User: The target is an anti-sigma factor antagonist from Acidobacteriota, possibly a single domain of it.

Target sequence: MIHMEKSQDGHKITITLQGKVTFENTGEIREKMKEILREEGIKELILNMGEVSFIDSSGLGLLVSIKNTMIRKDGTFSMINLTDTVKKIMKQTGLDKYFGIN

Starting minibinder: MSPEEVERAIERLEAFRKRPDLTPEERFAVETYYVLIKVAVDGGAPPLLRELVRRAREVLRRMQ

Computed backbone of the complex, before any changes:
Amino acid sequence: MIHMEKSQDGHKITITLQGKVTFENTGEIREKMKEILREEGIKELILNMGEVSFIDSSGLGLLVSIKNTMIRKDGTFSMINLTDTVKKIMKQTGLDKYFGIN
Amino acid sequence: MSPEEVERAIERLEAFRKRPDLTPEERFAVETYYVLIKVAVDGGAPPLLRELVRRAREVLRRMQ
């Protein structure tokens, strides 16, 4: 089960995810993100991952896809509050460097 | 990174994905690189694609 909350300040959107980001829900998350990002004025997307307890291969693919979308919009994508579990998974796959995670 | 090297990596990952005898750790790694490489190809991210293919090759080599 996944919950998404949106907070917008001008051209900046912060989305908070809660739960697990997995095969079972990445399609739903992708469709909601598509609707949110339809607005052309959005230049900065911040994903708050502080309540994300697990991510699988589908979830990782979703994150890369979201970054690709923001690049196409000439905007930025960043993630905050990553849990140790998600950080470890990202380091194991090399995505920590791709997303600029320390 | 040549298109042929990327295509070969994808083909090897597809073959390994079908094996019934992978450990959970091995299955997670194979599935992850398969998904990520395909997304990186679609998104046109050459430095990420190169790193993912390099990592995938090493994981598969250790599984043989």

Advisor: Every structure and binding outcome here comes from a computational model, and none is an experimental measurement.

User: What does p.Leu36Asp do? Leu36, in the binder's second helix, rests against the target's Leu60 and Leu95.

Advisor: The variant is predicted to bind much more weakly than the starting design, which remains the incumbent. The model finds no reliable placement for the binder. A charge between two leucines would probably give up water with nothing to compensate.

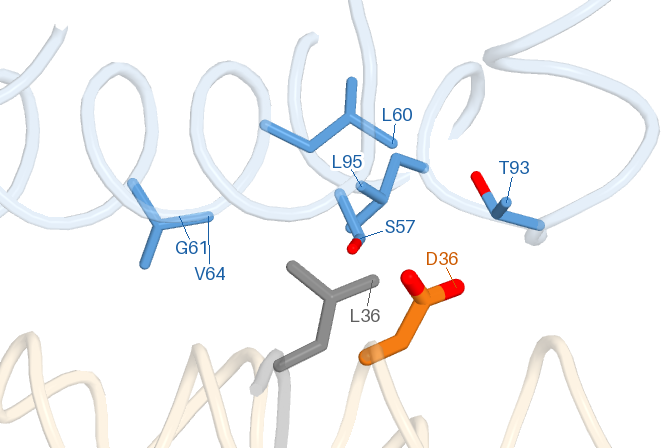
The edit p.Leu36Asp near the target's Leu60, Val64 and Leu95, with the old side chain gray, the new one orange and target residues blue. Dashes in these pictures mark polar contacts in a single prediction; the description keeps to bonds found in a majority of the models.

User: And p.Leu36Gln, replacing that same leucine with an uncharged side chain?

Advisor: It is expected to reduce affinity sharply, again leaving the binding arrangement uncertain. Avoiding a charge is not enough, which suggests that this greasy patch also rejects a polar amide.

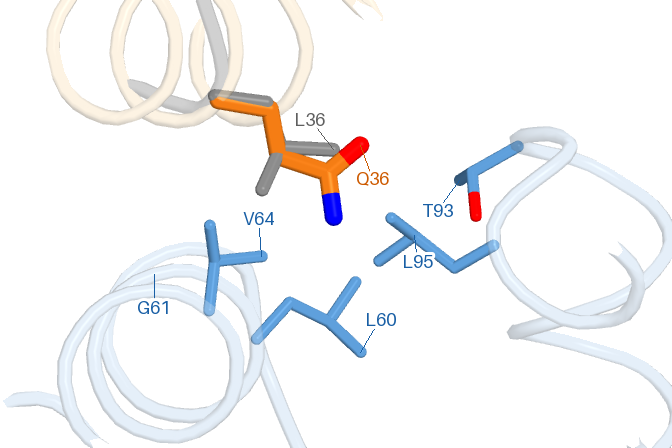
The edit p.Leu36Gln, overlaid on the earlier design's pose, near the target's Leu60 and Leu95.

User: One helical turn back, the binder's Thr32 lies against the target's Thr93. How does p.Thr32Asn fare?

Advisor: This variant is predicted to bind more weakly, so threonine stays. No dependable pose emerges, but asparagine's longer, more polar side chain may fit poorly here.

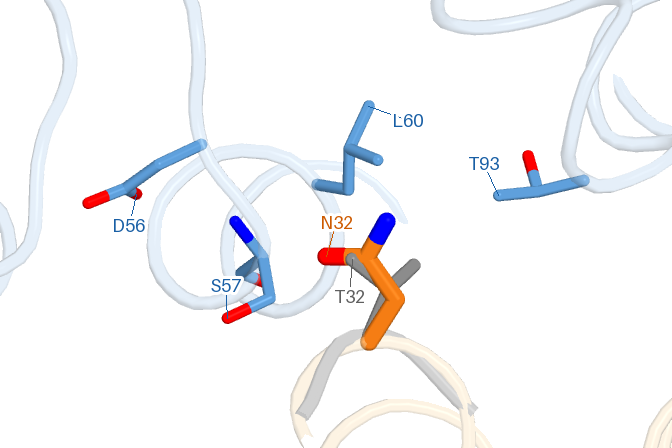
The edit p.Thr32Asn beside the target's Ser57, Leu60 and Thr93.

User: Phe28, also in the second helix, only grazes the target's Ile55, Asp56, Ser57 and Ile89. What about p.Phe28Asp?

Advisor: The edit is expected to reduce affinity greatly, and the model cannot settle how the binder sits. One plausible cause is a negative charge placed close to the target's Asp56 and its nonpolar neighbours.

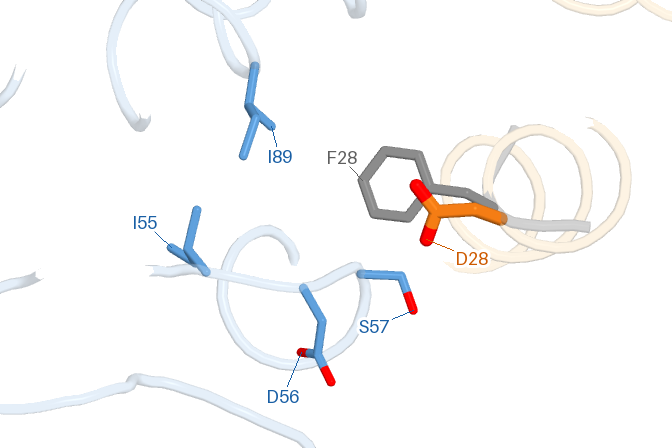
The edit p.Phe28Asp, overlaid on the earlier design's pose, near the target's Ile55, Asp56 and Ile89.

User: What happens with p.Leu36Tyr, putting a ring where leucine meets the target's Leu60 and Leu95?

Advisor: The variant is predicted to bind far more weakly, with no trustworthy pose. Tyrosine offers plenty of nonpolar surface, but its rigid ring and hydroxyl probably do not fit the space that leucine fills.

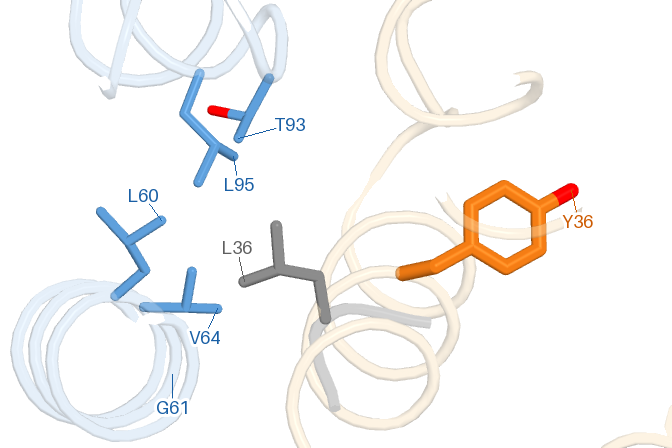
The edit p.Leu36Tyr among the target's Leu60, Gly61, Val64 and Leu95.

User: Ala45, in the loop between the binder's second and third helices, brushes the target's Tyr98. What does p.Ala45Leu bring?

Advisor: It is expected to enhance affinity, and this variant becomes the incumbent. Leu45 leans on the target's Asn68. The longer side chain likely covers surface that alanine cannot reach.

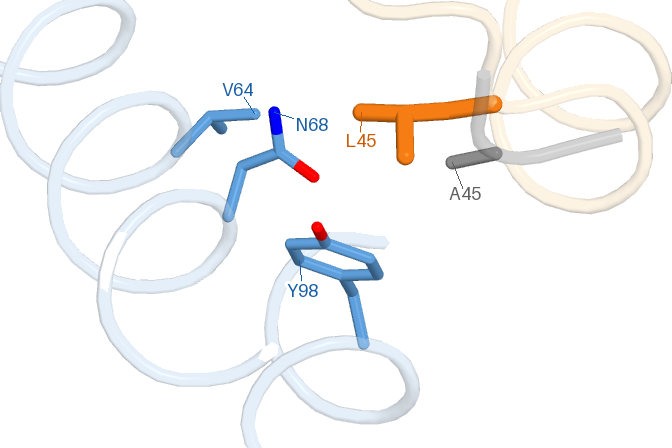
The edit p.Ala45Leu near the target's Val64, Asn68 and Tyr98.

User: In the binder's third helix, Leu52 has only a glancing contact with the target's Thr93. How about p.Leu52Ala?

Advisor: The variant is predicted to bind more weakly than the incumbent. Ala52 makes no lasting contact with the target, and the binder's Leu36 loses its hold on Leu60. Leu52 may therefore work indirectly, bracing the side chains that form the interface.

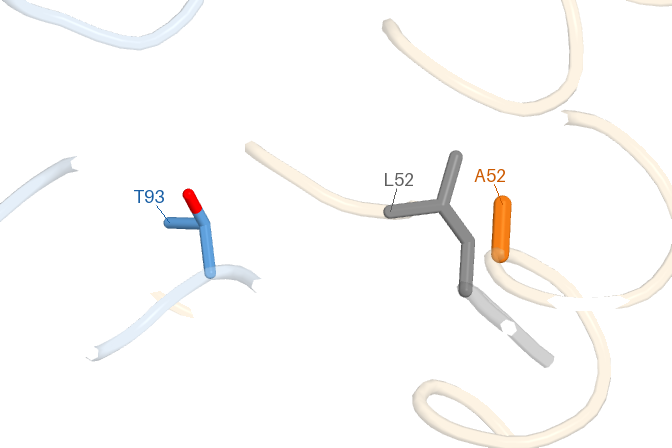
The edit p.Leu52Ala near the target's Thr93.

User: In the incumbent, the binder's Phe28 sits against the target's Ile89. What is the effect of p.Phe28Tyr?

Advisor: Affinity is expected to fall, so the edit is dropped. Tyr28 forms a hydrogen bond to the backbone of the target's Ile55 in place of the Ile89 contact. That bond may not repay the cost of drawing a polar group out of water.

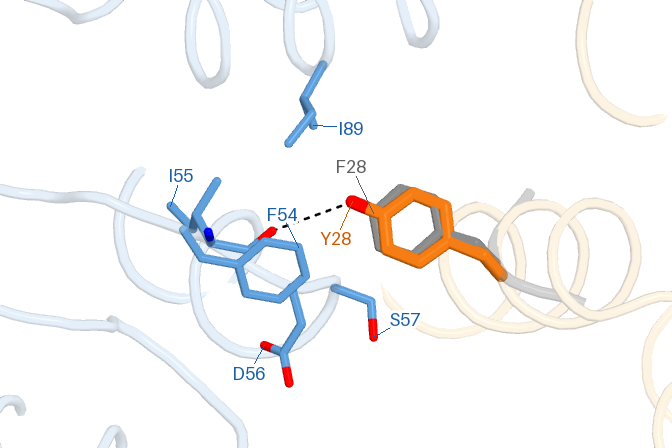
The edit p.Phe28Tyr near the target's Ile55, Asp56 and Ile89.

User: What about p.Thr32Ser, which removes a methyl group from the binder residue lying against the target's Thr93?

Advisor: This variant is predicted to bind more tightly and takes over as the incumbent, with Leu45 retained. Ser32 makes only light contact with the target's Ser57, Leu60 and Thr93. Together with the asparagine result, this suggests a cramped spot where a smaller residue lets the surfaces settle together.

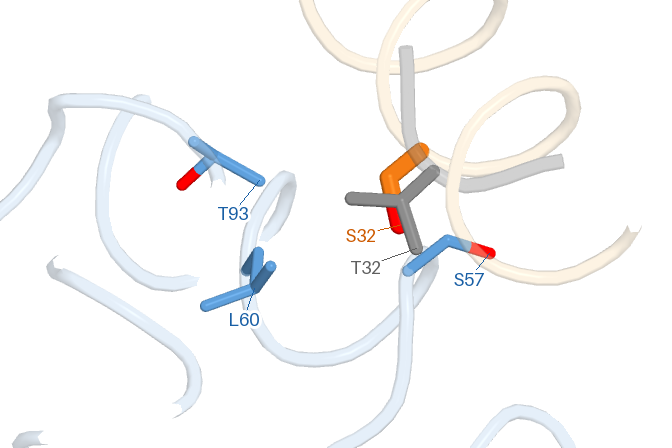
The edit p.Thr32Ser beside the target's Ser57, Leu60 and Thr93.

User: Next door, the binder's Tyr33 hydrogen-bonds to the backbone of the target's Gln92 and rests on Thr93. What does p.Tyr33Phe do?

Advisor: It is expected to reduce affinity steeply, and the binder's placement becomes uncertain. Only the hydroxyl is removed, so its bond to the target backbone is probably an important anchor.

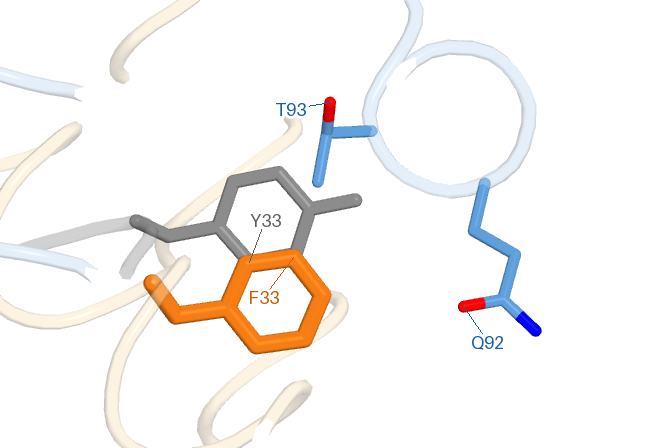
The edit p.Tyr33Phe beside the target's Gln92 and Thr93.

User: The binder's Leu36 now nestles against the target's Leu60, Thr93 and Leu95. How does p.Leu36Thr compare?

Advisor: The variant is predicted to bind much more weakly. Thr36 meets Leu60 and Val64 but misses Thr93 and Leu95, and the binder's Arg55 also slips off Thr93. Threonine seems too short and too polar to span the patch.

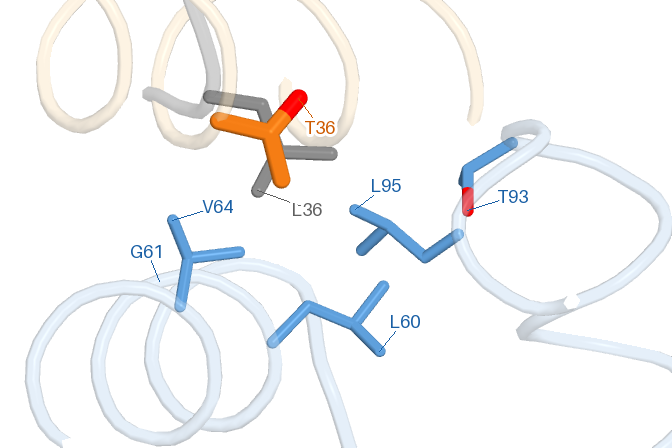
The edit p.Leu36Thr among the target's Leu60, Val64, Thr93 and Leu95.

User: Gly43, at the end of the binder's second helix, just skims the target's Asn68. What comes of p.Gly43Leu?

Advisor: The edit is expected to enhance affinity, and it joins Leu45 and Ser32 in the new incumbent. Leu43 lies across the target's Val64, Ser65 and Asn68. It likely fills space that glycine leaves empty, and leucine also generally favors a helix more than glycine does.

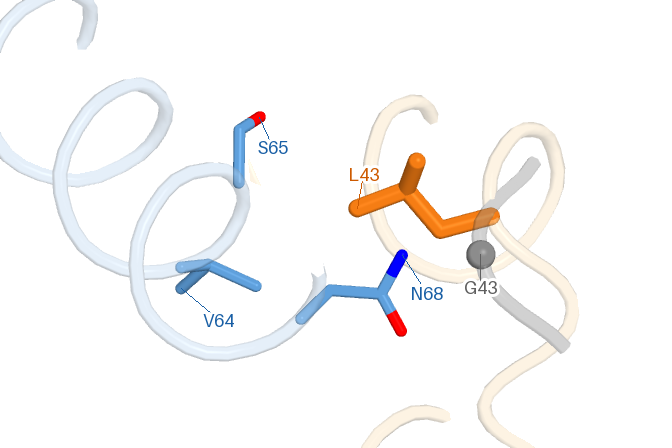
The edit p.Gly43Leu alongside the target's Val64, Ser65 and Asn68.

User: Leu48, in the binder's third helix, contacts the target's Val64 and Tyr98. And p.Leu48Phe?

Advisor: That variant is predicted to bind more weakly, so leucine stays. Phe48 keeps both contacts and reaches the target's Leu95, but the binder's Leu43 loses touch with Val64. The ring may gain its place by crowding out a useful neighbour.

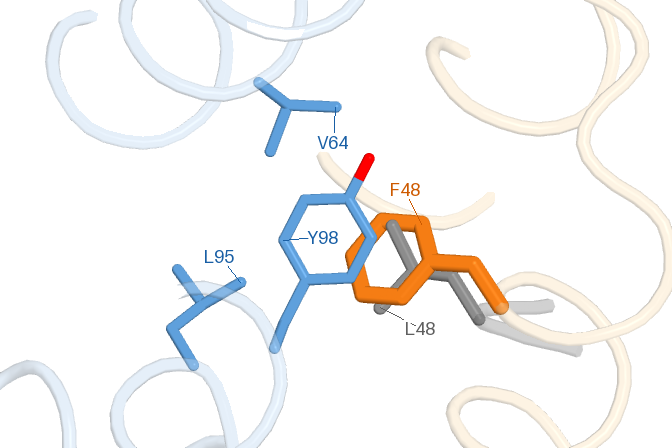
The edit p.Leu48Phe among the target's Val64, Leu95 and Tyr98.

User: Phe16, in the binder's first helix, has no persistent contact with the target. What does p.Phe16Tyr change?

Advisor: Predicted affinity is essentially unchanged, and the incumbent keeps Phe16. Tyr16 also stays clear of the target, so the added hydroxyl presumably has little to help or hinder.

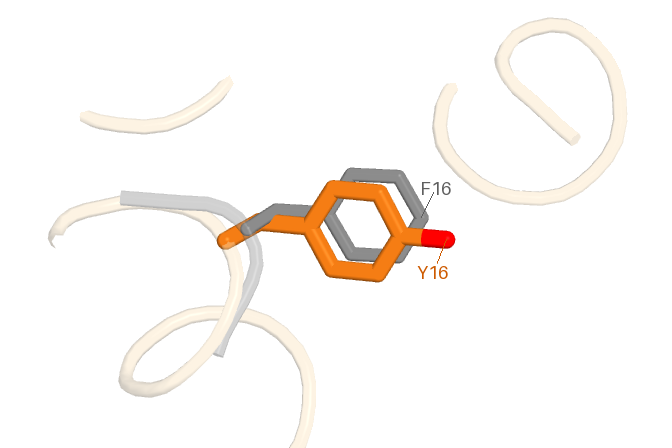
The edit p.Phe16Tyr, with no target residue close enough to be drawn.

User: Ala29, in the binder's second helix, makes no consistent contact with the target either. How does p.Ala29Leu turn out?

Advisor: The variant is predicted to bind more tightly and becomes the incumbent. Leu29 reaches the target's Gln92, whose backbone is the partner of the binder's Tyr33. The added nonpolar surface probably extends the interface and may shelter that hydrogen bond.

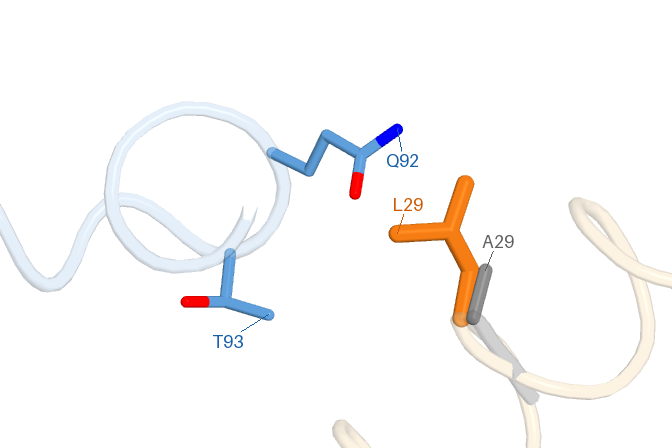
The edit p.Ala29Leu near the target's Gln92 and Thr93.

User: What about p.Leu36Ala, trimming the binder side chain that meets the target's Leu60, Thr93 and Leu95?

Advisor: It is expected to reduce affinity severely. Ala36 holds no stable contact with the target, and a hydrogen bond from the binder's Glu25 to the target's Gln92 disappears too. Alanine is nonpolar but likely leaves a cavity, so this site seems to need leucine's size and shape as well as its greasiness.

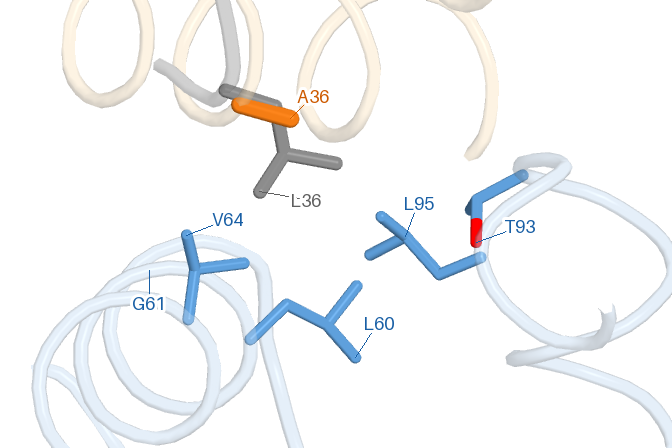
The edit p.Leu36Ala among the target's Leu60, Thr93 and Leu95.

User: The binder's Phe28 currently lies against the target's Asp56 and Ile89. What is the outcome of p.Phe28Pro?

Advisor: This variant is predicted to bind more tightly, making it the incumbent. Pro28 has no sustained contact with the target, and the binder's Glu25 loses its hydrogen bond to Gln92, so the contacts do not explain the gain. Proline might favorably reshape the early part of the helix without adding a polar group, as aspartate and tyrosine do, but that is speculation.

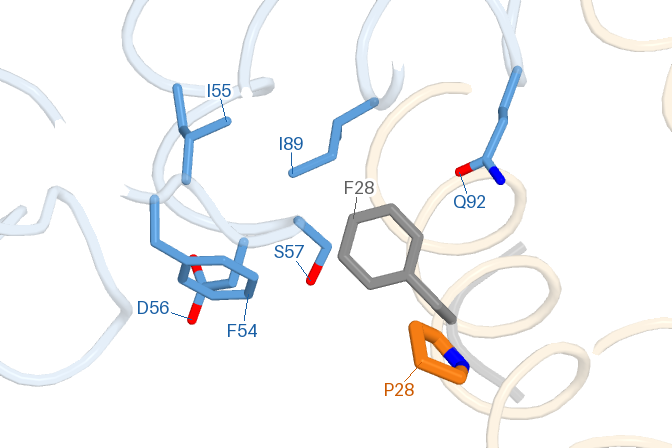
The edit p.Phe28Pro near the target's Asp56, Ile89 and Gln92.

User: Val35, in the binder's second helix, sits against the target's Ser57. How does p.Val35Trp do?

Advisor: The edit is expected to reduce affinity by a wide margin. Trp35 still meets Ser57, but the binder's Leu43 comes away from the target's Asn68. The bulky ring may act as a wedge, lifting the far end of the helix.

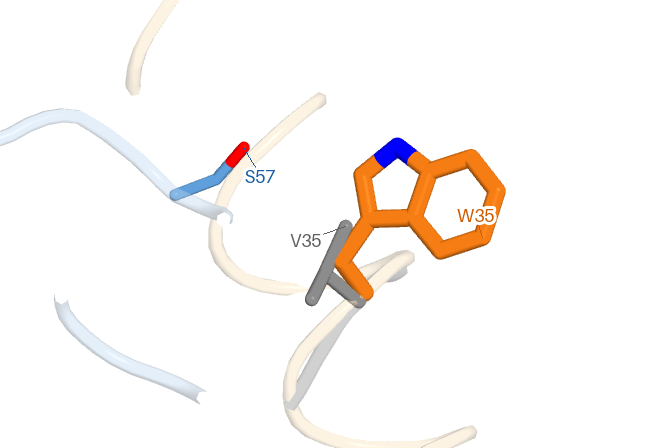
The edit p.Val35Trp beside the target's Ser57.

User: Arg55, in the binder's third helix, lies along the target's Thr93 and Gly94, near the similarly charged Lys97. What does p.Arg55His do?

Advisor: The variant is predicted to bind far more weakly. His55 retains only the Gly94 contact. Mostly neutral histidine should ease any repulsion from Lys97, but arginine's long reach across Thr93 apparently matters more.

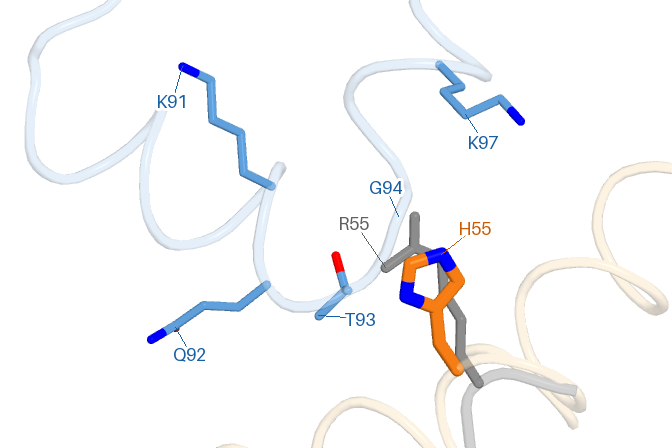
The edit p.Arg55His near the target's Thr93, Gly94 and Lys97.

User: Which design comes out best overall?

Advisor: It is the incumbent carrying p.Phe28Pro, p.Ala29Leu, p.Thr32Ser, p.Gly43Leu and p.Ala45Leu. It is predicted to bind much more tightly than the starting design, and its interface is modelled with confidence.

Final sequence: MSPEEVERAIERLEAFRKRPDLTPEERPLVESYYVLIKVAVDLGLPPLLRELVRRAREVLRRMQ

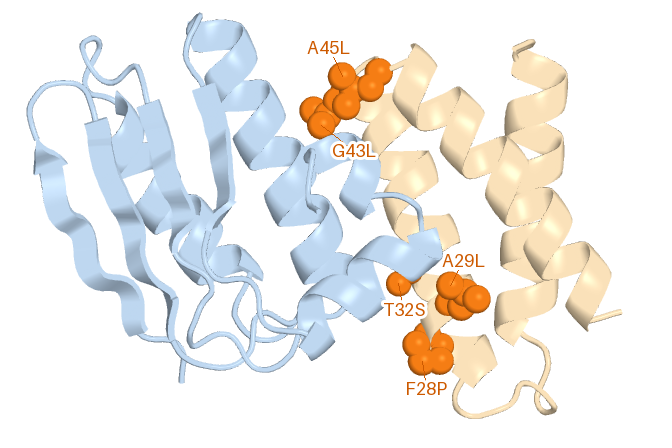
The whole final complex, with the target pale blue, the binder pale orange and the side chains that differ from the start as orange spheres.

User: What does this target want from a binder?

Advisor: The predictions favor a snug, mostly nonpolar face built from the binder's second and third helices. At its centre, Leu36 fits against the target's Leu60, Thr93 and Leu95, and every replacement tried, whether charged, polar, aromatic or smaller, is expected to cost much affinity. Tyr33 needs its hydroxyl for the target's Gln92 backbone, and long Arg55 is preferred to histidine over Thr93 and Gly94.

Around these, the binder's Val35 meets Ser57, Val39 meets Val64, and Leu48 meets Val64 and Tyr98, with Leu52 probably giving support. Leucine is favored at binder position 29, against Gln92, and at 43, against Val64, Ser65 and Asn68. It also helps at 45 when introduced, though it is not among the main final contacts. Position 32 does best with small serine, and 28 with proline, for unclear reasons.

The predictions argue against aspartate or tyrosine at binder position 28, asparagine at 32, shrinking Leu52, and large rings at 35 or 48, where extra bulk appears to disturb contacts elsewhere.